# Designing a nanobody against an ankyrin repeat family protein

The target is an ankyrin repeat family protein, possibly a single domain of it: MLYGGNRTNTNGYRYQRTLDAPTQKLFKAIDDENLEAFKQALEGDADVNAFDEGYTPLMTIIMNGDDSPICLKMMMLLLQHQSLNINAQETKERNTALHLAFRMENRNFVQMLLRACLQTQE

The starting nanobody, numbered sequentially along its chain, is: QVKLEESGGGSVQAGGSLRLSCAASGHTDSTYKMGWFRQVPGKEREGVARISSRYGSTWYADSVRDRFTISQDNAKNTVYLQMNSLKLEDTAIYYCTLRSPELVFLIPGGLVWGQGTQVTVSS

The predicted pose of the binder on its target:
Amino acid sequence: MLYGGNRTNTNGYRYQRTLDAPTQKLFKAIDDENLEAFKQALEGDADVNAFDEGYTPLMTIIMNGDDSPICLKMMMLLLQHQSLNINAQETKERNTALHLAFRMENRNFVQMLLRACLQTQE
Amino acid sequence: QVKLEESGGGSVQAGGSLRLSCAASGHTDSTYKMGWFRQVPGKEREGVARISSRYGSTWYADSVRDRFTISQDNAKNTVYLQMNSLKLEDTAIYYCTLRSPELVFLIPGGLVWGQGTQVTVSS
């Protein structure tokens, strides 16, 4: 990671946020719907809680709006990840992944998230 | 408000080529996907191709793979569909589409649709 973004740097420098390489690959794999690249990014210690354009990887999957087998598998892998912060809030309206899934009216995503939240005692 | 302006449709003989363009206005700050659907009258719309603004990743329906190429000019928020080796079955209304996170809750289905442009392939 060449530079960590810092919005609190008030001395006239532009705020910049840079994801490390495995985390960039994770977001790209979601956009590509590429399960193998997604798995490889997780094995490369991608940050499953990072924000890209205000959304975590889990939220990005939900916002794609497609519950294809690939997207469901990606979501399952994230929900099984021990470091996942399922209660993270996106930066614009403070929605959690569950709020986003509900607003998308995606029953499969809602059911998967509710099951995961109850098991983790949110 | 995001608007899509399509151009480049028309009539062509089988085996010929056409290039469709779609310019997006009404700016978005996030990653978006633009692409094309098509509809033969009396049938459901089907996806043709799409491209990610951030990563340039492309997707194609099997029926057009290797004949159509989608590309983008992000400085102009414009996508292009190069349609080569056109067949009679490619005759349809082609609709430009855009999806982004900001629009997903504002528009049913999360897609902005253009007005459509007719492509007619004749023998």

All structures and outcomes here are computed rather than measured, so read every effect on binding as a prediction.

## CDR2, CDR3 and the target's charged loops

What happens when the starting binder, our first reference, takes R54F+F105R? The modelled interface deteriorates. In the reference, CDR2's R54 forms a salt bridge with target D52, while CDR3's F105 rests against target L100 and R103. The variant cannot be placed reliably on the target, so its contacts are unknown. Losing a charge pair and bringing a positive charge near target R103 could each hurt, but this round cannot separate them.

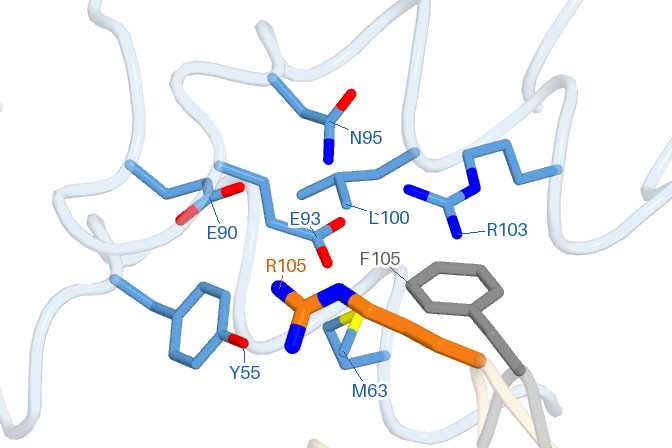
F105R near target L100 and R103, with the variant laid onto the earlier design's pose, the old side chain in gray, the new one in orange and target residues in blue. The close-ups each come from a single predicted structure, whose polar contacts are dashed; the text follows the consensus of the predictions, so the two can differ.

What if the same binder position takes F105Y instead? The modelled interface improves, and this design becomes the reference. Where phenylalanine lay against target L100 and R103, tyrosine lies along E90, K92, E93 and R103 and hydrogen bonds to the target's Y55 and E90. Binder G109 also gains a backbone-to-backbone hydrogen bond with target R103. Tyrosine probably suits this polar rim because it keeps the ring and adds a hydroxyl with partners in reach.

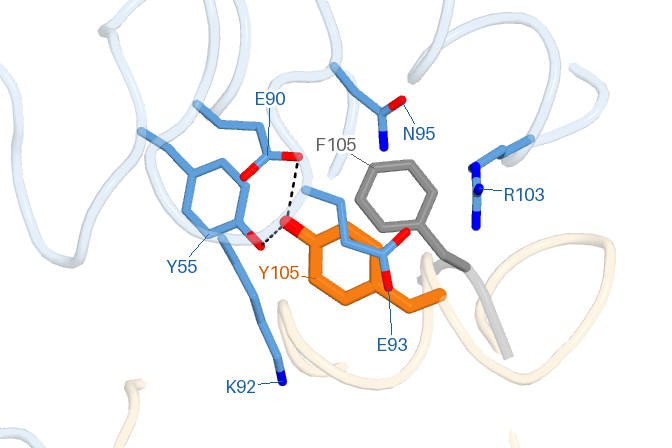
F105Y among target Y55, E90, K92, E93 and R103, with the old binder laid onto the new pose.

How does P101R, also in CDR3, fare? It improves the modelled interface and joins F105Y in the reference. Proline sat against target Y55 and M63. Arginine keeps those contacts and adds a salt bridge to target E53, suggesting that its hydrocarbon stem stands in for the proline ring while its charged tip reaches the acidic loop. In CDR1, binder K33 switches its salt bridge from target D31 to D66.

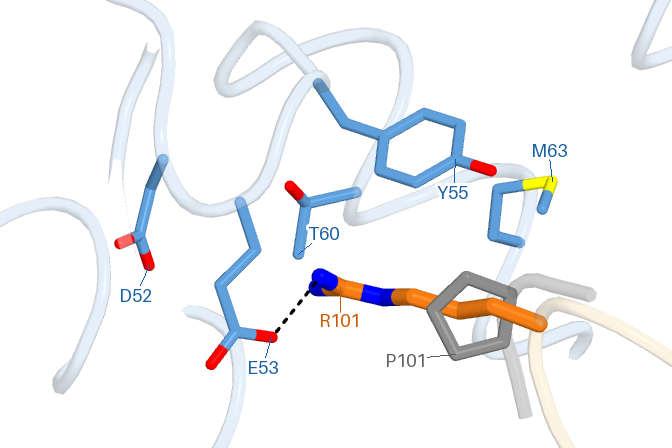
P101R beside target E53, Y55 and M63.

Does the binder's neighboring charge matter, as tested by E102Q? The modelled interface holds about level, and the reference stays. E102 formed a salt bridge with target K92 in the starting design, but by now it only grazes that lysine, as does glutamine. Binder V104 gains a backbone hydrogen bond to target R103, with no evident benefit. So marginal a contact seems to have little need of its charge.

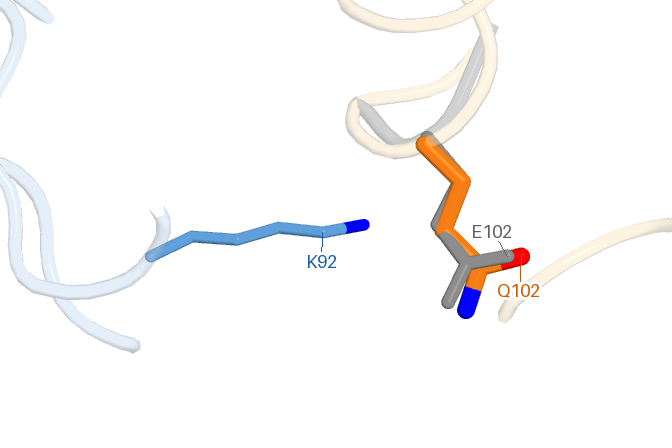
E102Q near target K92.

## CDR2 and the acidic stretch from D31 to E33

What do the binder's larger side chains in S52H+S57K do here? The modelled interface deteriorates. S52 hydrogen bonded to target D31, and S57 to D31 and D32. Histidine finds no lasting partner, and lysine lies against target D32 and E33 without forming a salt bridge.

Binder K33 gains a hydrogen bond to the backbone of target N64, but binder T31 loses its hydrogen bond to target E53, and binder R50 and R54 lose salt bridges to target E33 and D52. Small hydroxyl groups may fit this spot better than bulky replacements, though neither mutation can be blamed individually.

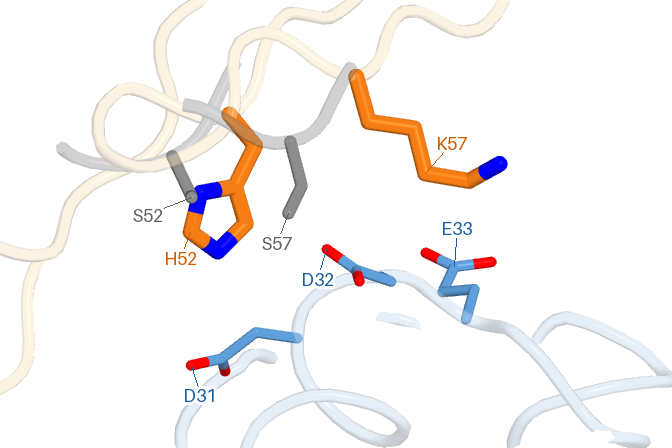
S52H+S57K facing target D31, D32 and E33.

## CDR3 along the target's K92, M63 and E53

What comes of reversing the binder's charge with E102R? The modelled interface is essentially unchanged, so the mutation is left behind. The faint contact with target K92 disappears and nothing replaces it. Since acidic, neutral and basic residues perform alike, position 102 appears to contribute little in this reference.

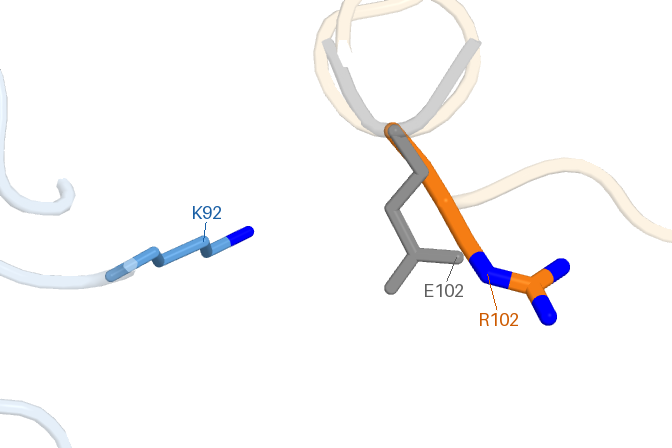
E102R near target K92.

Can CDR3 accommodate V104P? With it, the modelled interface deteriorates. Valine nestles against target M63, R103 and M104, whereas proline touches only L100. Binder Y32 and R99 move against target N64, and binder K33 trades its salt bridge with target D66 for a hydrogen bond to the D31 backbone. The binder's T31 hydrogen bond and R50 contact with target D66 are lost too. Valine's branched, nonpolar side chain likely fits the methionines better, and proline's restricted backbone may also reshape the loop.

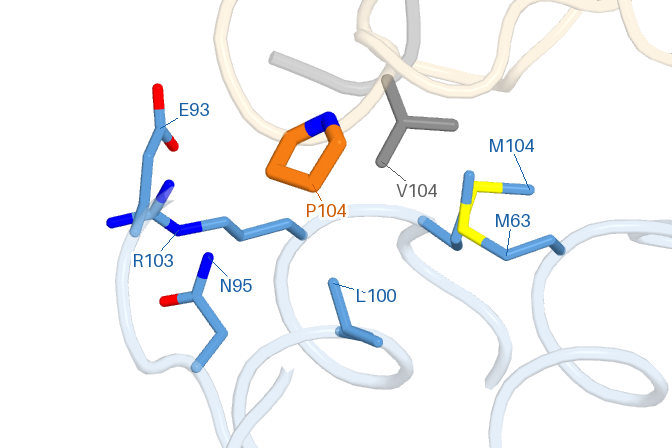
V104P among target M63, L100, R103 and M104.

What happens when binder position 101 becomes shorter and neutral through R101N? The modelled interface deteriorates. Asparagine still touches target Y55 and M63, but the salt bridge to E53 is gone. Binder K33 also loses its bridge to target D66, and binder R99 gives up a hydrogen bond to the target's G65 backbone while settling against N64. Together with P101R, this suggests that arginine's advantage lies in its reach and charge.

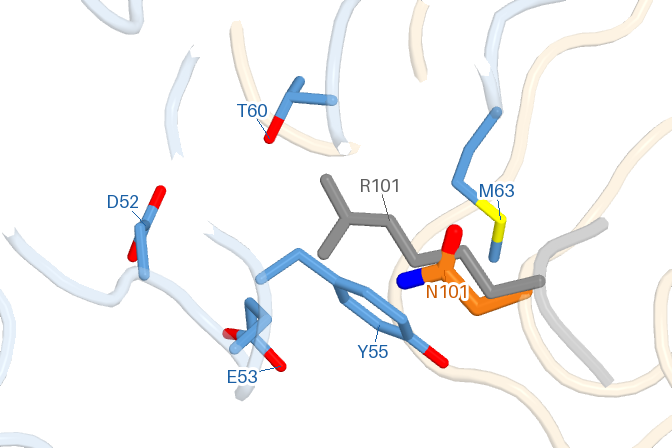
R101N beside target E53, Y55 and M63.

## CDR2 at the target's E33 and D66

How does the binder respond to R50I, a nonpolar substitution in CDR2? Its modelled interface deteriorates. In the reference, R50 forms salt bridges with target E33 and D66, while isoleucine holds no persistent contact. Binder K33 also turns from target D66 back to D31. A short hydrocarbon cannot pair with carboxylates, which probably explains the loss.

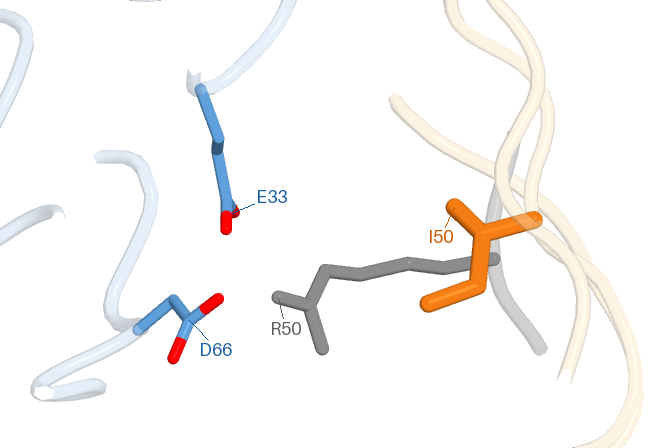
R50I opposite target E33 and D66.

## CDR3 around the target's E90 and R103

What is the effect of Y105G+G109N in the binder? The modelled interface deteriorates. Without the tyrosine, the hydrogen bonds to target Y55 and E90 and the contacts along that loop vanish, leaving glycine just brushing R103. Asparagine at 109 loses the backbone hydrogen bond to target R103 and only skims M104 and E105. New hydrogen bonds, from binder R101 to target N64 and from the V104 backbone to target R103, evidently do not compensate. Either mutation could be responsible, or both.

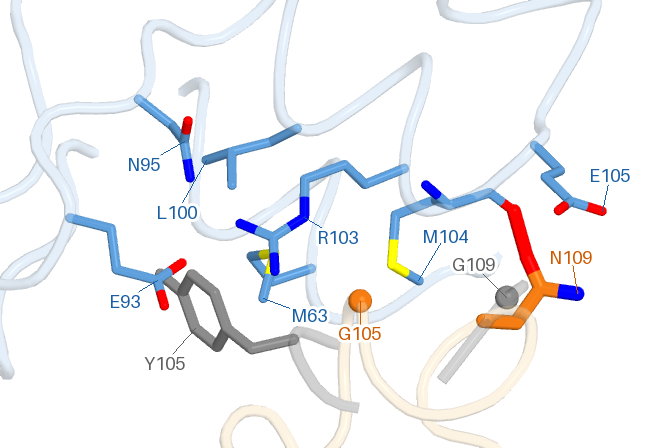
Y105G+G109N near target E93, R103, M104 and E105.

What if Y105 stays and the binder takes only G109L? Here, too, the modelled interface deteriorates. Leucine makes contact with target M104 and E105, but the backbone hydrogen bond to R103 is lost. Binder R101 gains a hydrogen bond to the target's D52 backbone, while binder K33 loses its bridge to D66. Both replacements at 109 break the same backbone bond, so glycine's lack of a side chain may be what lets the chains approach closely.

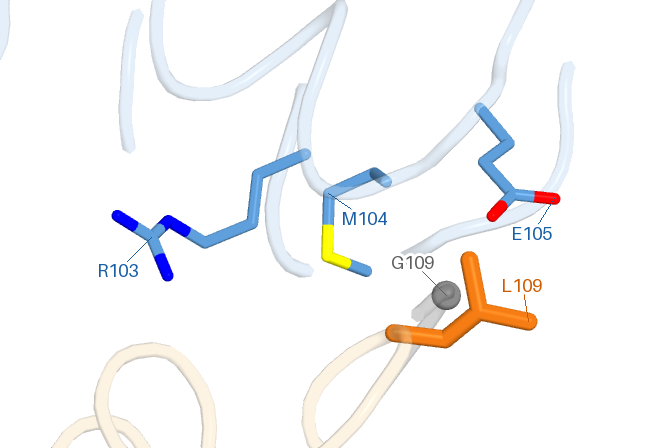
G109L beside target R103, M104 and E105.

Where does Y105E+I107P take the binder? The modelled interface deteriorates, and the binder sits differently on the target. Glutamate keeps none of tyrosine's contacts, and position 107 has no stable partner before or after. Binder Y32 moves onto target D31 and N64, while binder T31, K33 and R101 lose contacts with target E53, D66 and M63, respectively. Target E90 and E93 may repel the new acid, but proline could also be distorting CDR3.

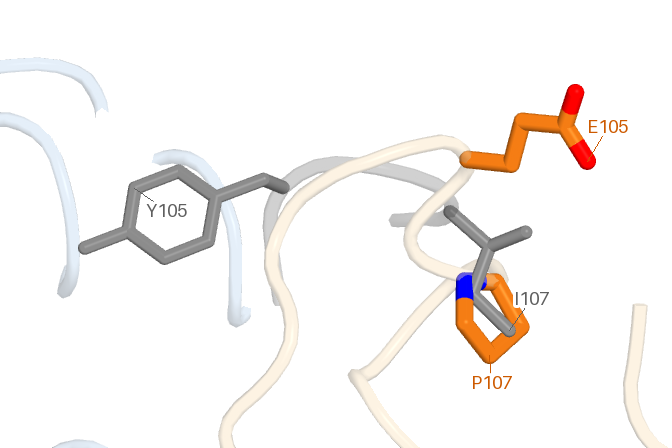
Y105E+I107P, with the old binder laid onto the new pose and no target residue close enough to be drawn.

## The CDRs against E53 and the E33–D66 patch

Does R101N behave differently as part of R101N+P108Y? The modelled interface again deteriorates, this time with the binder repositioned. Asparagine hydrogen bonds to target E53 and, through its backbone, to target Y55, but loses the salt bridge and the M63 contact. Proline 108 only brushed target R103 and E105, and tyrosine finds no consistent partner. Binder K33 and R50 also lose contacts with target D66. R101N was unfavorable alone, so the role of P108Y remains unclear.

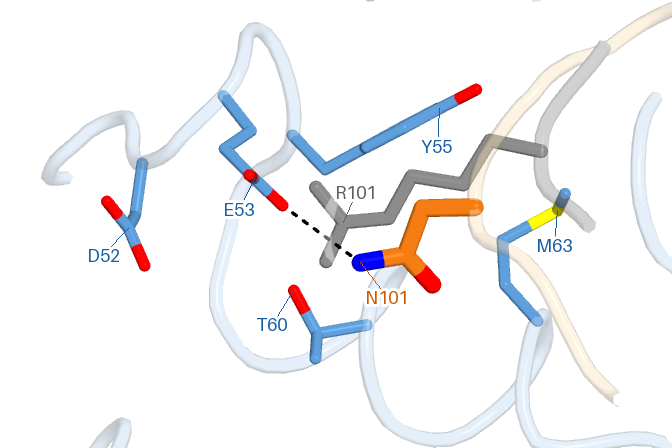
R101N near target E53, Y55 and M63.

What follows from a charge reversal in CDR2, R50E? The modelled interface deteriorates. Arginine's salt bridges to target E33 and D66 disappear, and glutamate makes no sustained contact. Binder K33 loses its bridge to D66 as well, and binder R99 leaves target G65. Repulsion may contribute, but neutral isoleucine also did worse than arginine, so the likely common cause is the missing positive side chain.

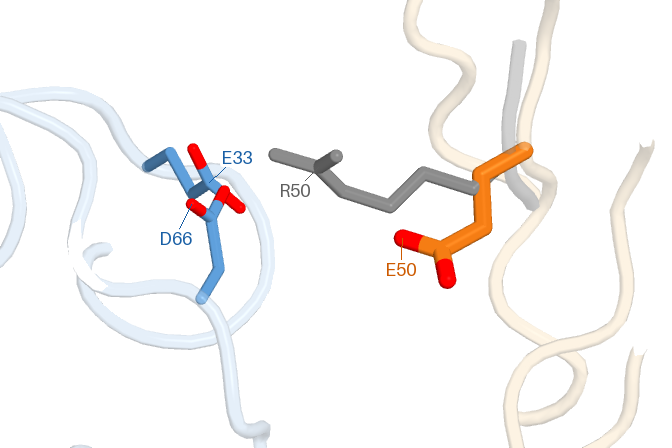
R50E opposite target E33 and D66.

What about the conservative pair K33R+L111I, in CDR1 and CDR3? The modelled interface improves, and both mutations enter the reference. Lysine paired with target D66 alone, whereas arginine forms salt bridges with target D31, E33 and D66 and leans against N64. Its broad guanidinium group can engage several carboxylates at once, which may outweigh binder R99's lost contacts with target N64 and M104. Neither residue at 111 maintains contact with the target. K33R is thus the likelier contributor, although it is not tested alone.

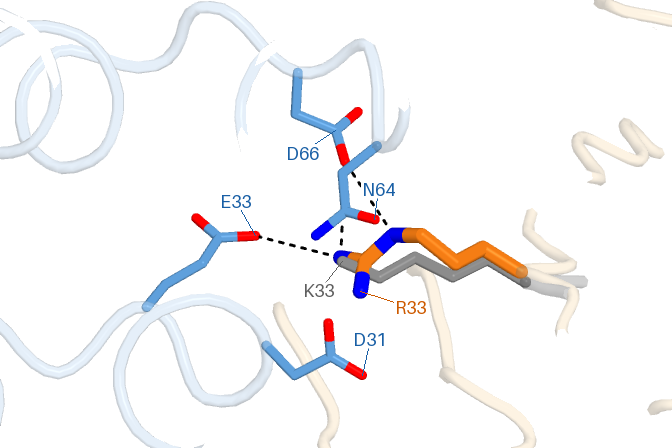
K33R among target D31, E33, N64 and D66.

How does this reference take R101I, a nonpolar side chain facing target Y55 and M63? The modelled interface deteriorates sharply. Isoleucine keeps those contacts but loses the salt bridge to target E53. The changes spread: binder R33 and R50 lose contacts with target D66, and binder W59 leaves target E33. Binder R33 gains a hydrogen bond to the target's D31 backbone and Y105 meets target R103, apparently to little effect. As with proline and asparagine, nonpolar contact seems insufficient without the charge, though the contacts do not fully explain the size of this drop.

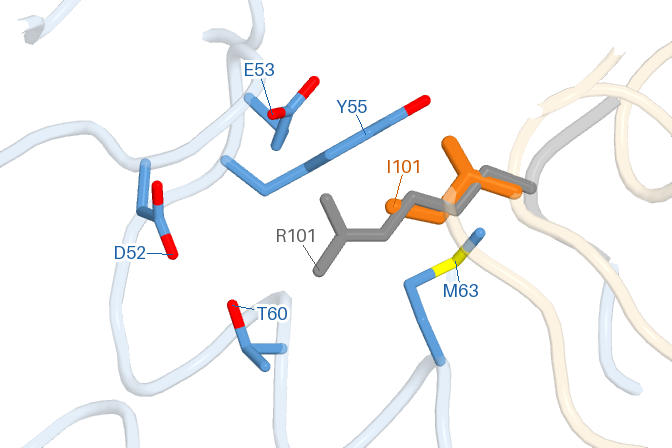
R101I beside target E53, Y55 and M63.

## What the target wants from a binder

The best design carries K33R+P101R+F105Y+L111I. Its interface is predicted with confidence and is greatly improved over the starting one.

Its sequence is: QVKLEESGGGSVQAGGSLRLSCAASGHTDSTYRMGWFRQVPGKEREGVARISSRYGSTWYADSVRDRFTISQDNAKNTVYLQMNSLKLEDTAIYYCTLRSRELVYLIPGGIVWGQGTQVTVSS

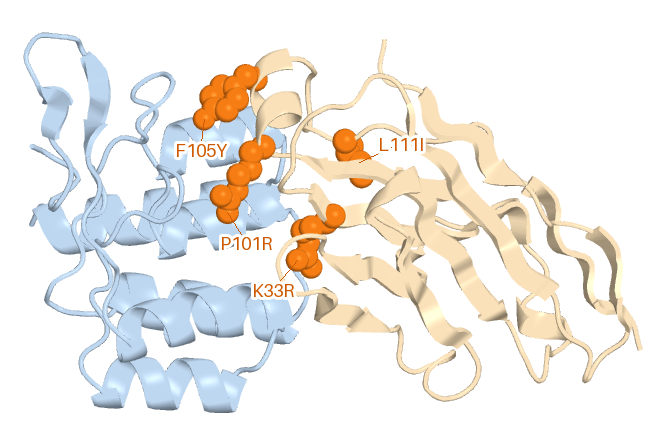
The whole final complex, with the target in pale blue, the binder in pale orange and the side chains that differ from the start as orange spheres.

The predictions favor long, positively charged side chains facing the target's acids. Binder R101 reaches target E53 while lying against Y55 and M63, and binder R50 pairs with target E33 and D66. Binder R33 serves the same patch plus D31, though its benefit is seen only alongside L111I. Binder R54 bridges to target D52 and E53, but is never changed alone.

Elsewhere on the binder, the predictions favor tyrosine at 105 to hydrogen bond with target Y55 and E90, valine at 104 against the target's methionines, and glycine at 109 for the backbone bond to target R103. More tentatively, they favor small serines at 52 and 57 beside target D31 and D32. Position 102 tolerates either charge or none.

They disfavor neutral or acidic replacements at binder position 50, neutral ones at 101, proline at 104 and added bulk at 109. Several of these mutations create new contacts, yet the modelled interface deteriorates when the established salt bridges and hydrogen bonds are given up in exchange.